# Mutating a minibinder against a MEDS domain-containing protein

The target is a MEDS domain-containing protein from Actinomycetota.

Target sequence, possibly a single domain of the protein: MSAVAEPAESAESPRSPQSAEPATAPGSGPYSGAPEPTDPFVHPALFYRDDEEYLRGTVPFVREGLAAGEPVAVAVPGERLGLIRDALGDAADGVRMLDMREAGRNPGRIIPGVLRAFADAQPEGRRVRIIGEPIWAGRTDTEYPACVQHEALINAAFQGRTVTILCPYDAHRLDERVLADAYATHPTVIPAGPGPEQGSGAYAPDDVVARYNEPLAPPARALSFSFDADSLSHARHVATGEGERLGLTGVRLDDLALVSAELVTNSVVHGGGGGILRVWDEDGHVVCEVRDRGRLADPLAGRRPAAREQRGGRGLLLVNLVSDLVRVHTGPDGTTVRCWFAR

Starting binder sequence: MTNKEKIIKFVKYLLDRLKSYINLSDEELDEILEELLDNYVDIDIDDDDDGDDEFEEIVEDIIEELADIFDPYINKDHIELYFDMGLFYLDD

A model of the two together, with the target as the first chain:
């Protein structure tokens, strides 16, 4: 695993963590852009406690966009998607709707596959509106670091773009830690209940990315295989053989074949000439990881839209597409990429 | 596997992985697959010099058709990337 040492499209945070005063931007409604004239990107968190608050925060956002001729997408978990669709009635025909439980099960594919894919498809000159709910009750402790890093990385991926992404958070069911992290990953927050949108005093997305860059220790039971350029094919077959032994079949075994091939090749080419492949069973998943001596310097590696001139990180797009979860740890001692495949 | 079998296997795999992006039913997926197979039913392409050019042309045509199917939500560069990386690894 390695990436071209390219700055993120927008590695710079918006202005230092001064609280924005309550947004009073001229314009039409609660989701018009924040009054920060240097960055048109708007990324509020919406806290809700029940279905009424959810619809009160989401439906006007959609309707205002449609009335302004702005493209609108809604990517939220299935039951929430149904609520919004029902509330919109015929207006829903003009909205791109995706079930986030499927399209964003692995948070690592949300930016390229859902957010940038929709935004980049639109004509220039218009604001694009997206509702994205990638963190719901039922996300596991194993998944959460990838989810919160995704929320933080949105800010870098969208700096300078005329896009508003509204991210709902269930304040009734989500843990206090998750709600506190939303203040760090979102420049503004719309509180539960009748309060106005307000600036986050805790906004610090780079700190969130770093904090959740957690070391990934494998279990003792993991199959381990050291590889180099001379053993790439063998490493791949070790991975798929163990995956099959652990119960992967059909398409899921094909997923593992592609991921392990990409991971071991990246380690040889970009990660110091080799690495260690590990495979084990964990809570109904087969887990495959590769550790090498390289460093993954680009936090948006595997999350950028594909481009032929891009060096490195392109293979991680496929890894993110076909894995149920991807977690990465990178530091001076090396890089671990860990991928989960549900049985 | 012949080149034909590799292409068919990979197209099936890719369509299955991408169907959630455009809300395909199983029936719609089957129809797309059948159309692609009909267009390329005689892809008995050898690995000689002429076969390599013909194989490459067929892959490009399939990429264009898939890009049209998934437009605008999965662009051609992503489809090309998936073929570049995946076609060789599902040969087994």

All structures and binding outcomes here are computed predictions, not experimental measurements.

## Step 1: tyrosine 13 to histidine

Mutating tyrosine 13 to histidine is predicted to weaken binding greatly. In the starting binder, Tyr13 in helix 1 rests against the target's Val251, Asp254 and Leu258 and hydrogen bonds to Asp255. With histidine, the binder cannot be placed reliably. The smaller ring probably cannot supply both the packing and the reach of tyrosine. The starting design remains the reference, the best design so far.

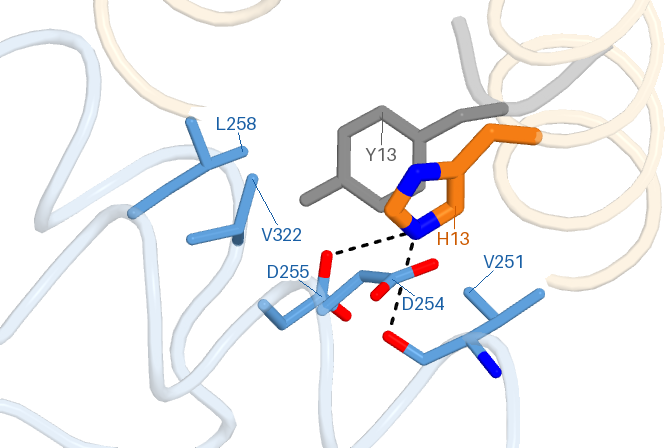
Tyrosine 13 to histidine, with the old side chain gray, the new one orange and target residues, including Asp255 and Leu258, blue. Dashes in these pictures mark polar contacts in a single prediction; a bond that most other predictions lack is treated as absent in the text.

## Step 2: asparagine 75 to proline, aspartate 92 to asparagine

With asparagine 75 to proline and aspartate 92 to asparagine, the modelled interaction gets much weaker. Both are loop residues: Asn75 has no consistent target partner, and Asp92 only grazes the target's His237. These contacts do not explain why the variant's pose becomes uncertain. Proline may restrict the loop's backbone, but neither mutation is tested alone. Both are dropped.

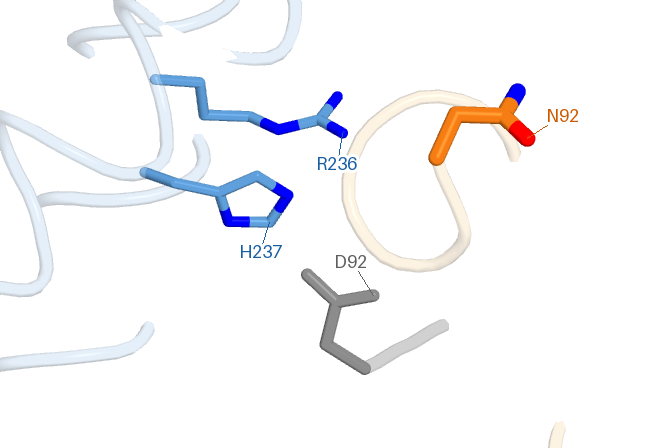
Aspartate 92 to asparagine near target Arg236 and His237, with the variant overlaid on the earlier pose.

## Step 3: tyrosine 13 to asparagine, histidine 78 to tyrosine

Combining tyrosine 13 to asparagine with histidine 78 to tyrosine is expected to reduce affinity sharply. His78, in helix 4, lies against target Pro305, Ala306 and Leu317 and hydrogen bonds to the Ala306 backbone. No dependable pose emerges for the variant. Given step 1, losing Tyr13 could be enough, so this says little about position 78. The reference stands.

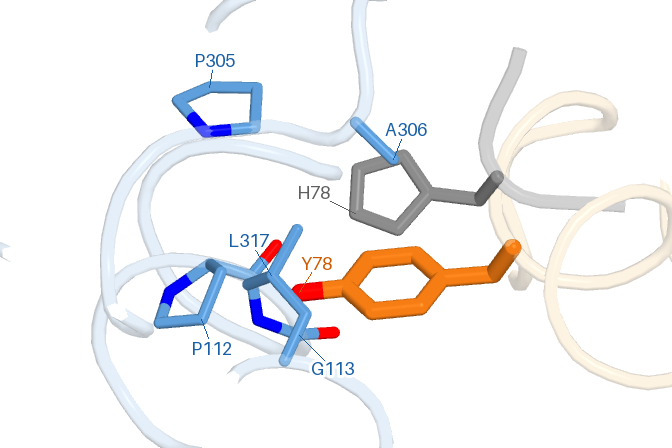
Histidine 78 to tyrosine beside target Pro305, Ala306 and Leu317.

## Step 4: aspartate 16 to leucine, glycine 86 to methionine

Together, aspartate 16 to leucine and glycine 86 to methionine are predicted to strengthen binding, and both enter the reference. In helix 1, Leu16 packs against target Val251, which aspartate only brushes. In helix 4, methionine hardly reaches target Leu258, just like glycine. The binder's Arg17 also gains hydrogen bonds to the target backbone, while some packing elsewhere is lost. Leucine plausibly suits the nonpolar valine, and replacing glycine may steady the helix, but the contributions cannot be separated.

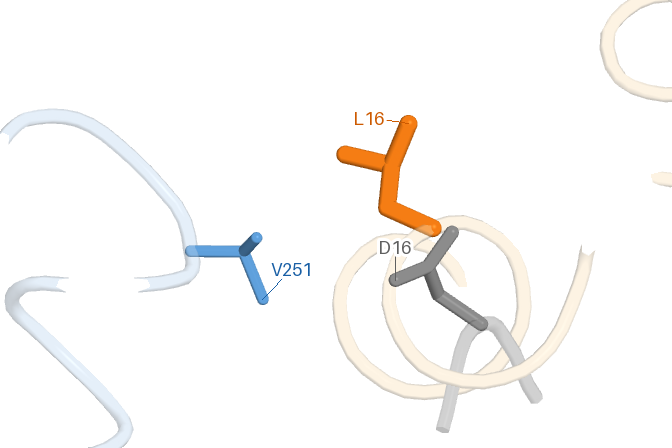
Aspartate 16 to leucine next to target Val251.

## Step 5: tyrosine 73 to leucine, aspartate 77 to glutamate

The mutations tyrosine 73 to leucine and aspartate 77 to glutamate make the modelled interaction weaker. Leu73 keeps the loop's contact with target Leu98, and Glu77 in helix 4 meets target Ala306 more fully than aspartate does. The contacts offer no clear reason for the decline, and neither mutation is kept.

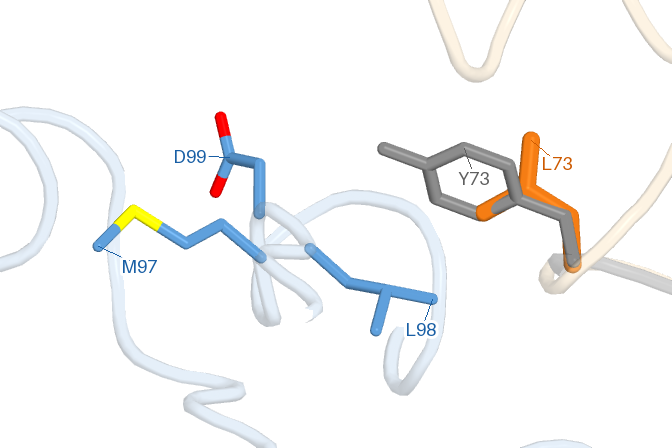
Tyrosine 73 to leucine beside target Met97, Leu98 and Asp99.

## Step 6: proline 72 to aspartate

Changing proline 72 to aspartate is expected to reduce affinity. This loop position trades packing against target Arg96 for a backbone hydrogen bond to it, with no salt bridge despite the opposite charges. The binder's Met85 also loses contact with target Glu262. Proline's rigidity may help shape the loop, and it stays.

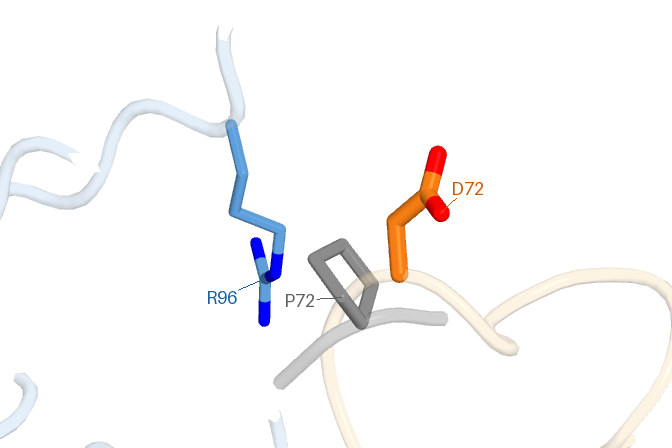
Proline 72 to aspartate next to target Arg96.

## Step 7: tyrosine 73 to threonine, aspartate 92 to glutamine

Pairing tyrosine 73 to threonine with aspartate 92 to glutamine is predicted to weaken binding substantially. Thr73 hydrogen bonds to target Arg96 but gives up the packing against Leu98. Gln92 rests on target His237, losing the salt bridge that Asp92 makes with Arg236 in the current reference. The bridge from binder Asp84 to target Arg314 disappears too. Lost packing and charge pairing may both contribute, and the reference is unchanged.

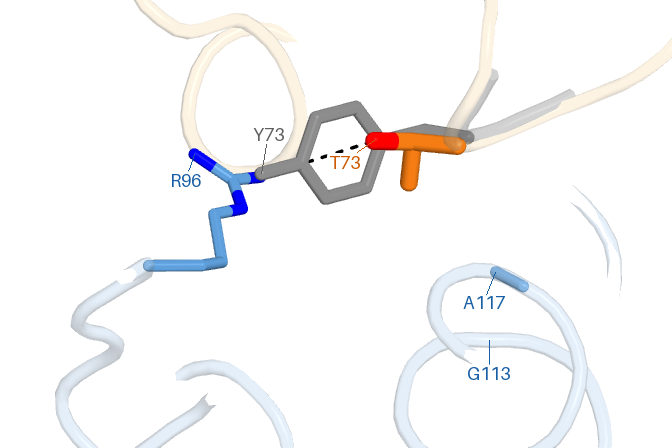
Tyrosine 73 to threonine near target Arg96, Gly113 and Ala117, with the old binder overlaid on the new pose.

## Step 8: tyrosine 13 to asparagine, tyrosine 89 to phenylalanine

After tyrosine 13 to asparagine and tyrosine 89 to phenylalanine, the modelled interaction is far weaker. Tyr89, in helix 4, covers target Leu258, Ala261 and Glu262 and hydrogen bonds to that glutamate. Phenylalanine lacks the hydroxyl for such a bond. However, the pose is unreliable, as in the earlier Tyr13 replacements, so the hydroxyl's value cannot be judged. Both tyrosines stay.

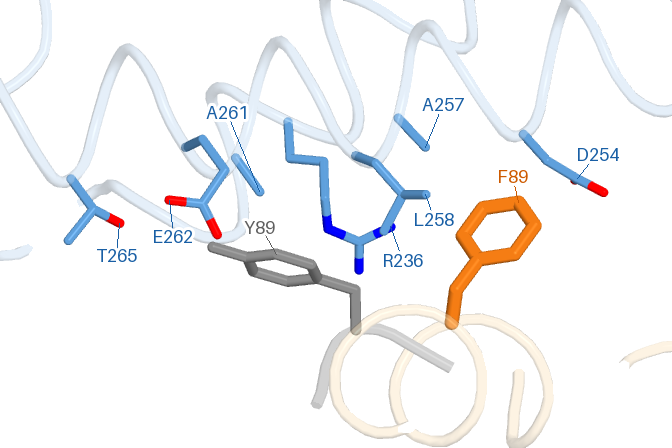
Tyrosine 89 to phenylalanine among target Leu258, Ala261 and Glu262.

## Step 9: arginine 17 to histidine

Mutating arginine 17 to histidine is expected to enhance affinity, and this variant becomes the reference. Arg17, in helix 1, forms a salt bridge with target Asp255 and hydrogen bonds to the backbone of Leu321 and Val322, but sits near the target's Arg109 and Arg252. His17 hydrogen bonds to Asp255 and packs against Leu321 and Val322. Being mostly neutral, it probably relieves repulsion while still engaging the aspartate. A salt bridge has to be weighed against the other charges around it.

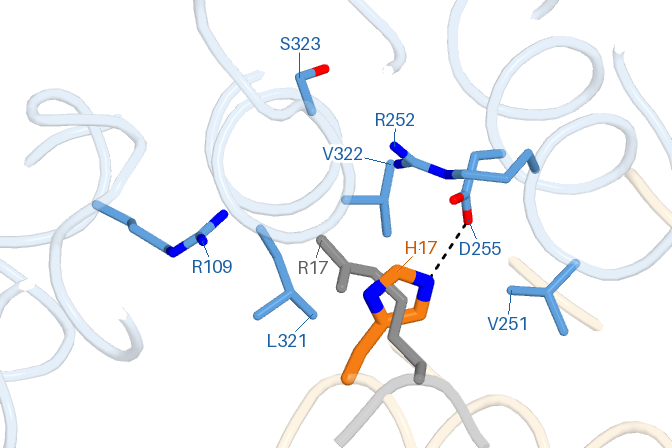
Arginine 17 to histidine among target Arg109, Arg252, Asp255 and Val322.

## Step 10: serine 20 to alanine, tyrosine 73 to glutamine

With serine 20 to alanine and tyrosine 73 to glutamine, the modelled interaction gets stronger, and both are carried forward. Ala20, in helix 1, settles against target Glu102 and Ala103, which serine only skims, and neighboring Tyr21 gains a hydrogen bond to the Ala103 backbone. Gln73 preserves the packing that Tyr73 now makes with target Arg96 and adds a hydrogen bond.

Alanine's preference for helices and glutamine's long polar side chain could each help. Thr73 also bonds to Arg96 in step 7, so that bond alone does not guarantee a gain.

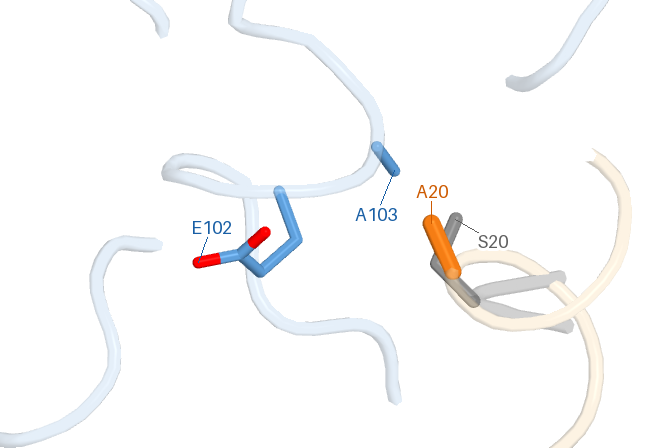
Serine 20 to alanine beside target Glu102 and Ala103.

## Step 11: leucine 81 to tryptophan

The mutation leucine 81 to tryptophan is predicted to weaken binding severely. Leu81, in helix 4, fits against target Arg314, Leu317 and Leu318. Tryptophan keeps these and adds Leu321, yet binder Tyr21 and His78 lose hydrogen bonds to the target backbone, and Asp77 leaves target Ala306. The bulky ring seems to disturb the wider fit, so leucine stays.

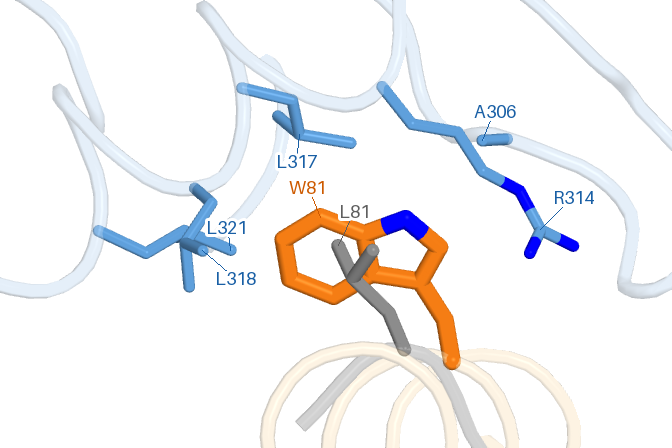
Leucine 81 to tryptophan among target Arg314, Leu317, Leu318 and Leu321.

## Step 12: tyrosine 82 to phenylalanine, tyrosine 89 to threonine

Tyrosine 82 to phenylalanine plus tyrosine 89 to threonine is expected to reduce affinity greatly. In helix 4, Phe82 retains the contacts with target Leu318, Leu321 and Val322. Thr89 reaches only target Leu258, losing the packing against Ala261 and Glu262 and the hydrogen bonds to Glu262 and Arg236. Position 89 is the likelier cause, although it is not isolated. Neither mutation is kept.

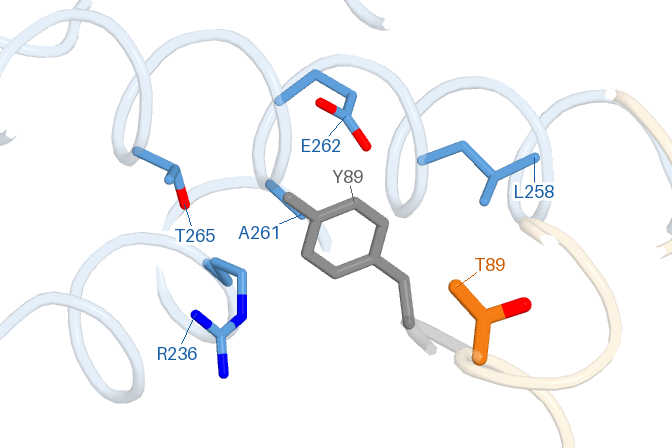
Tyrosine 89 to threonine near target Arg236, Leu258, Ala261 and Glu262.

## Step 13: leucine 81 to valine, aspartate 92 to asparagine

Introducing leucine 81 to valine and aspartate 92 to asparagine weakens the modelled interaction. Val81 still meets target Arg314 but misses Leu317 and Leu318. Asn92 merely grazes target Arg236, while Asp92 by now has no stable partner. Valine is probably too short for this nonpolar patch, and the reference holds.

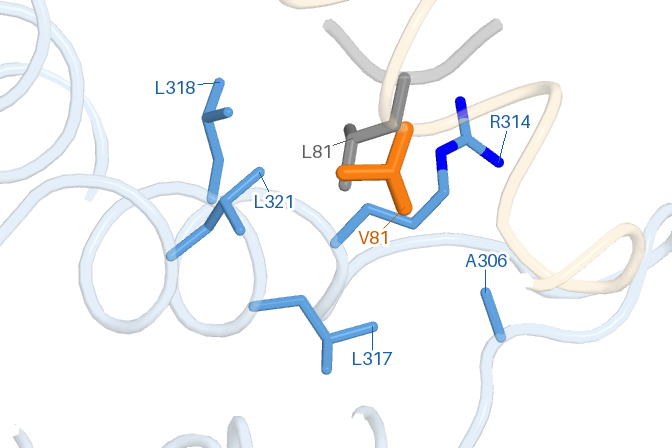
Leucine 81 to valine near target Arg314, Leu317 and Leu318.

## Step 14: aspartate 77 to glutamate, leucine 81 to valine

Aspartate 77 to glutamate together with leucine 81 to valine is predicted to weaken binding markedly. Asp77 lies against target Ala306 and Ala307, whereas Glu77 only brushes Ala306 and Arg308. Val81 meets Ala306 instead of leucine's partners, and binder His78 loses its hydrogen bond there. The larger drop than in step 13 suggests that glutamate adds a cost of its own. Both mutations are discarded.

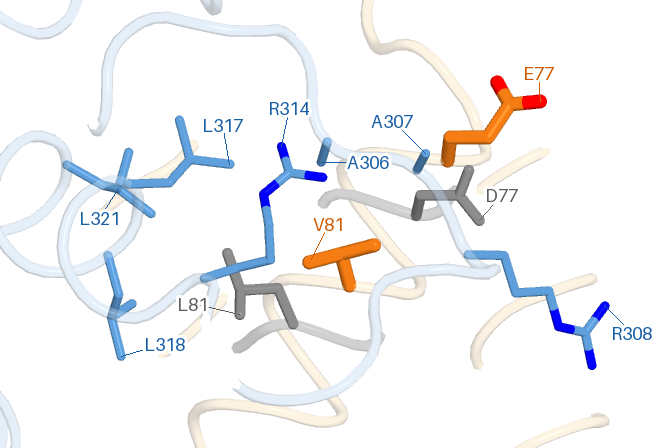
Leucine 81 to valine and aspartate 77 to glutamate near target Ala306, Arg308 and Arg314.

## The final design

The best design is the step 10 reference, with predicted binding far stronger than at the start. It carries aspartate 16 to leucine, arginine 17 to histidine, serine 20 to alanine, tyrosine 73 to glutamine and glycine 86 to methionine, and its interface is modelled with confidence.

Final binder sequence: MTNKEKIIKFVKYLLLHLKAYINLSDEELDEILEELLDNYVDIDIDDDDDGDDEFEEIVEDIIEELADIFDPQINKDHIELYFDMMLFYLDD

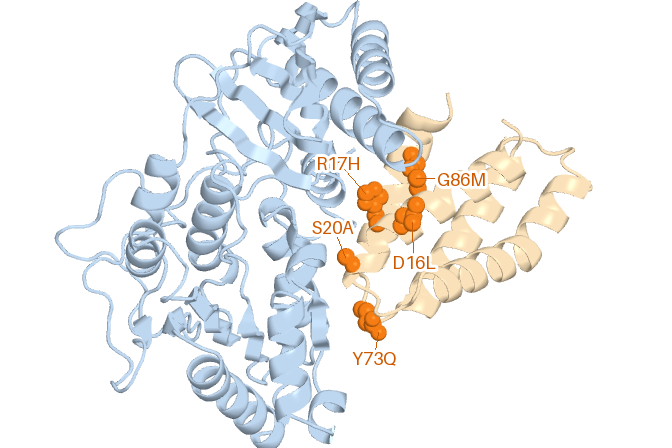
The final complex, with the target pale blue, the binder pale orange and side chains that differ from the start as orange spheres.

## What this target wants from a binder

On binder helix 1, the predictions favor tyrosine at 13, packing near target Leu258 and bonding to Asp255, and a mostly neutral hydrogen-bonding residue at 17, where target arginines lie close. Nonpolar Leu16 and small Ala20 are also favored, as are Gln73 in the loop and Met86 in helix 4, although each is supported only as part of a pair. At loop position 72, proline is preferred to aspartate.

On helix 4, they favor a medium-sized hydrophobic side chain at 81, with leucine fitting target Leu317 and Leu318, and probably tyrosine at 89, spanning target Leu258 and Glu262. Binder Asp77 and His78 hold the target loop around Ala306, and aromatic Tyr82 covers target Leu318, Leu321 and Val322, though none of these is mutated alone.

The predictions argue against replacing Tyr13, restoring arginine at 17 or putting tryptophan at 81. Less directly, they also disfavor shortening the side chains at 81 and 89 or lengthening the one at 77.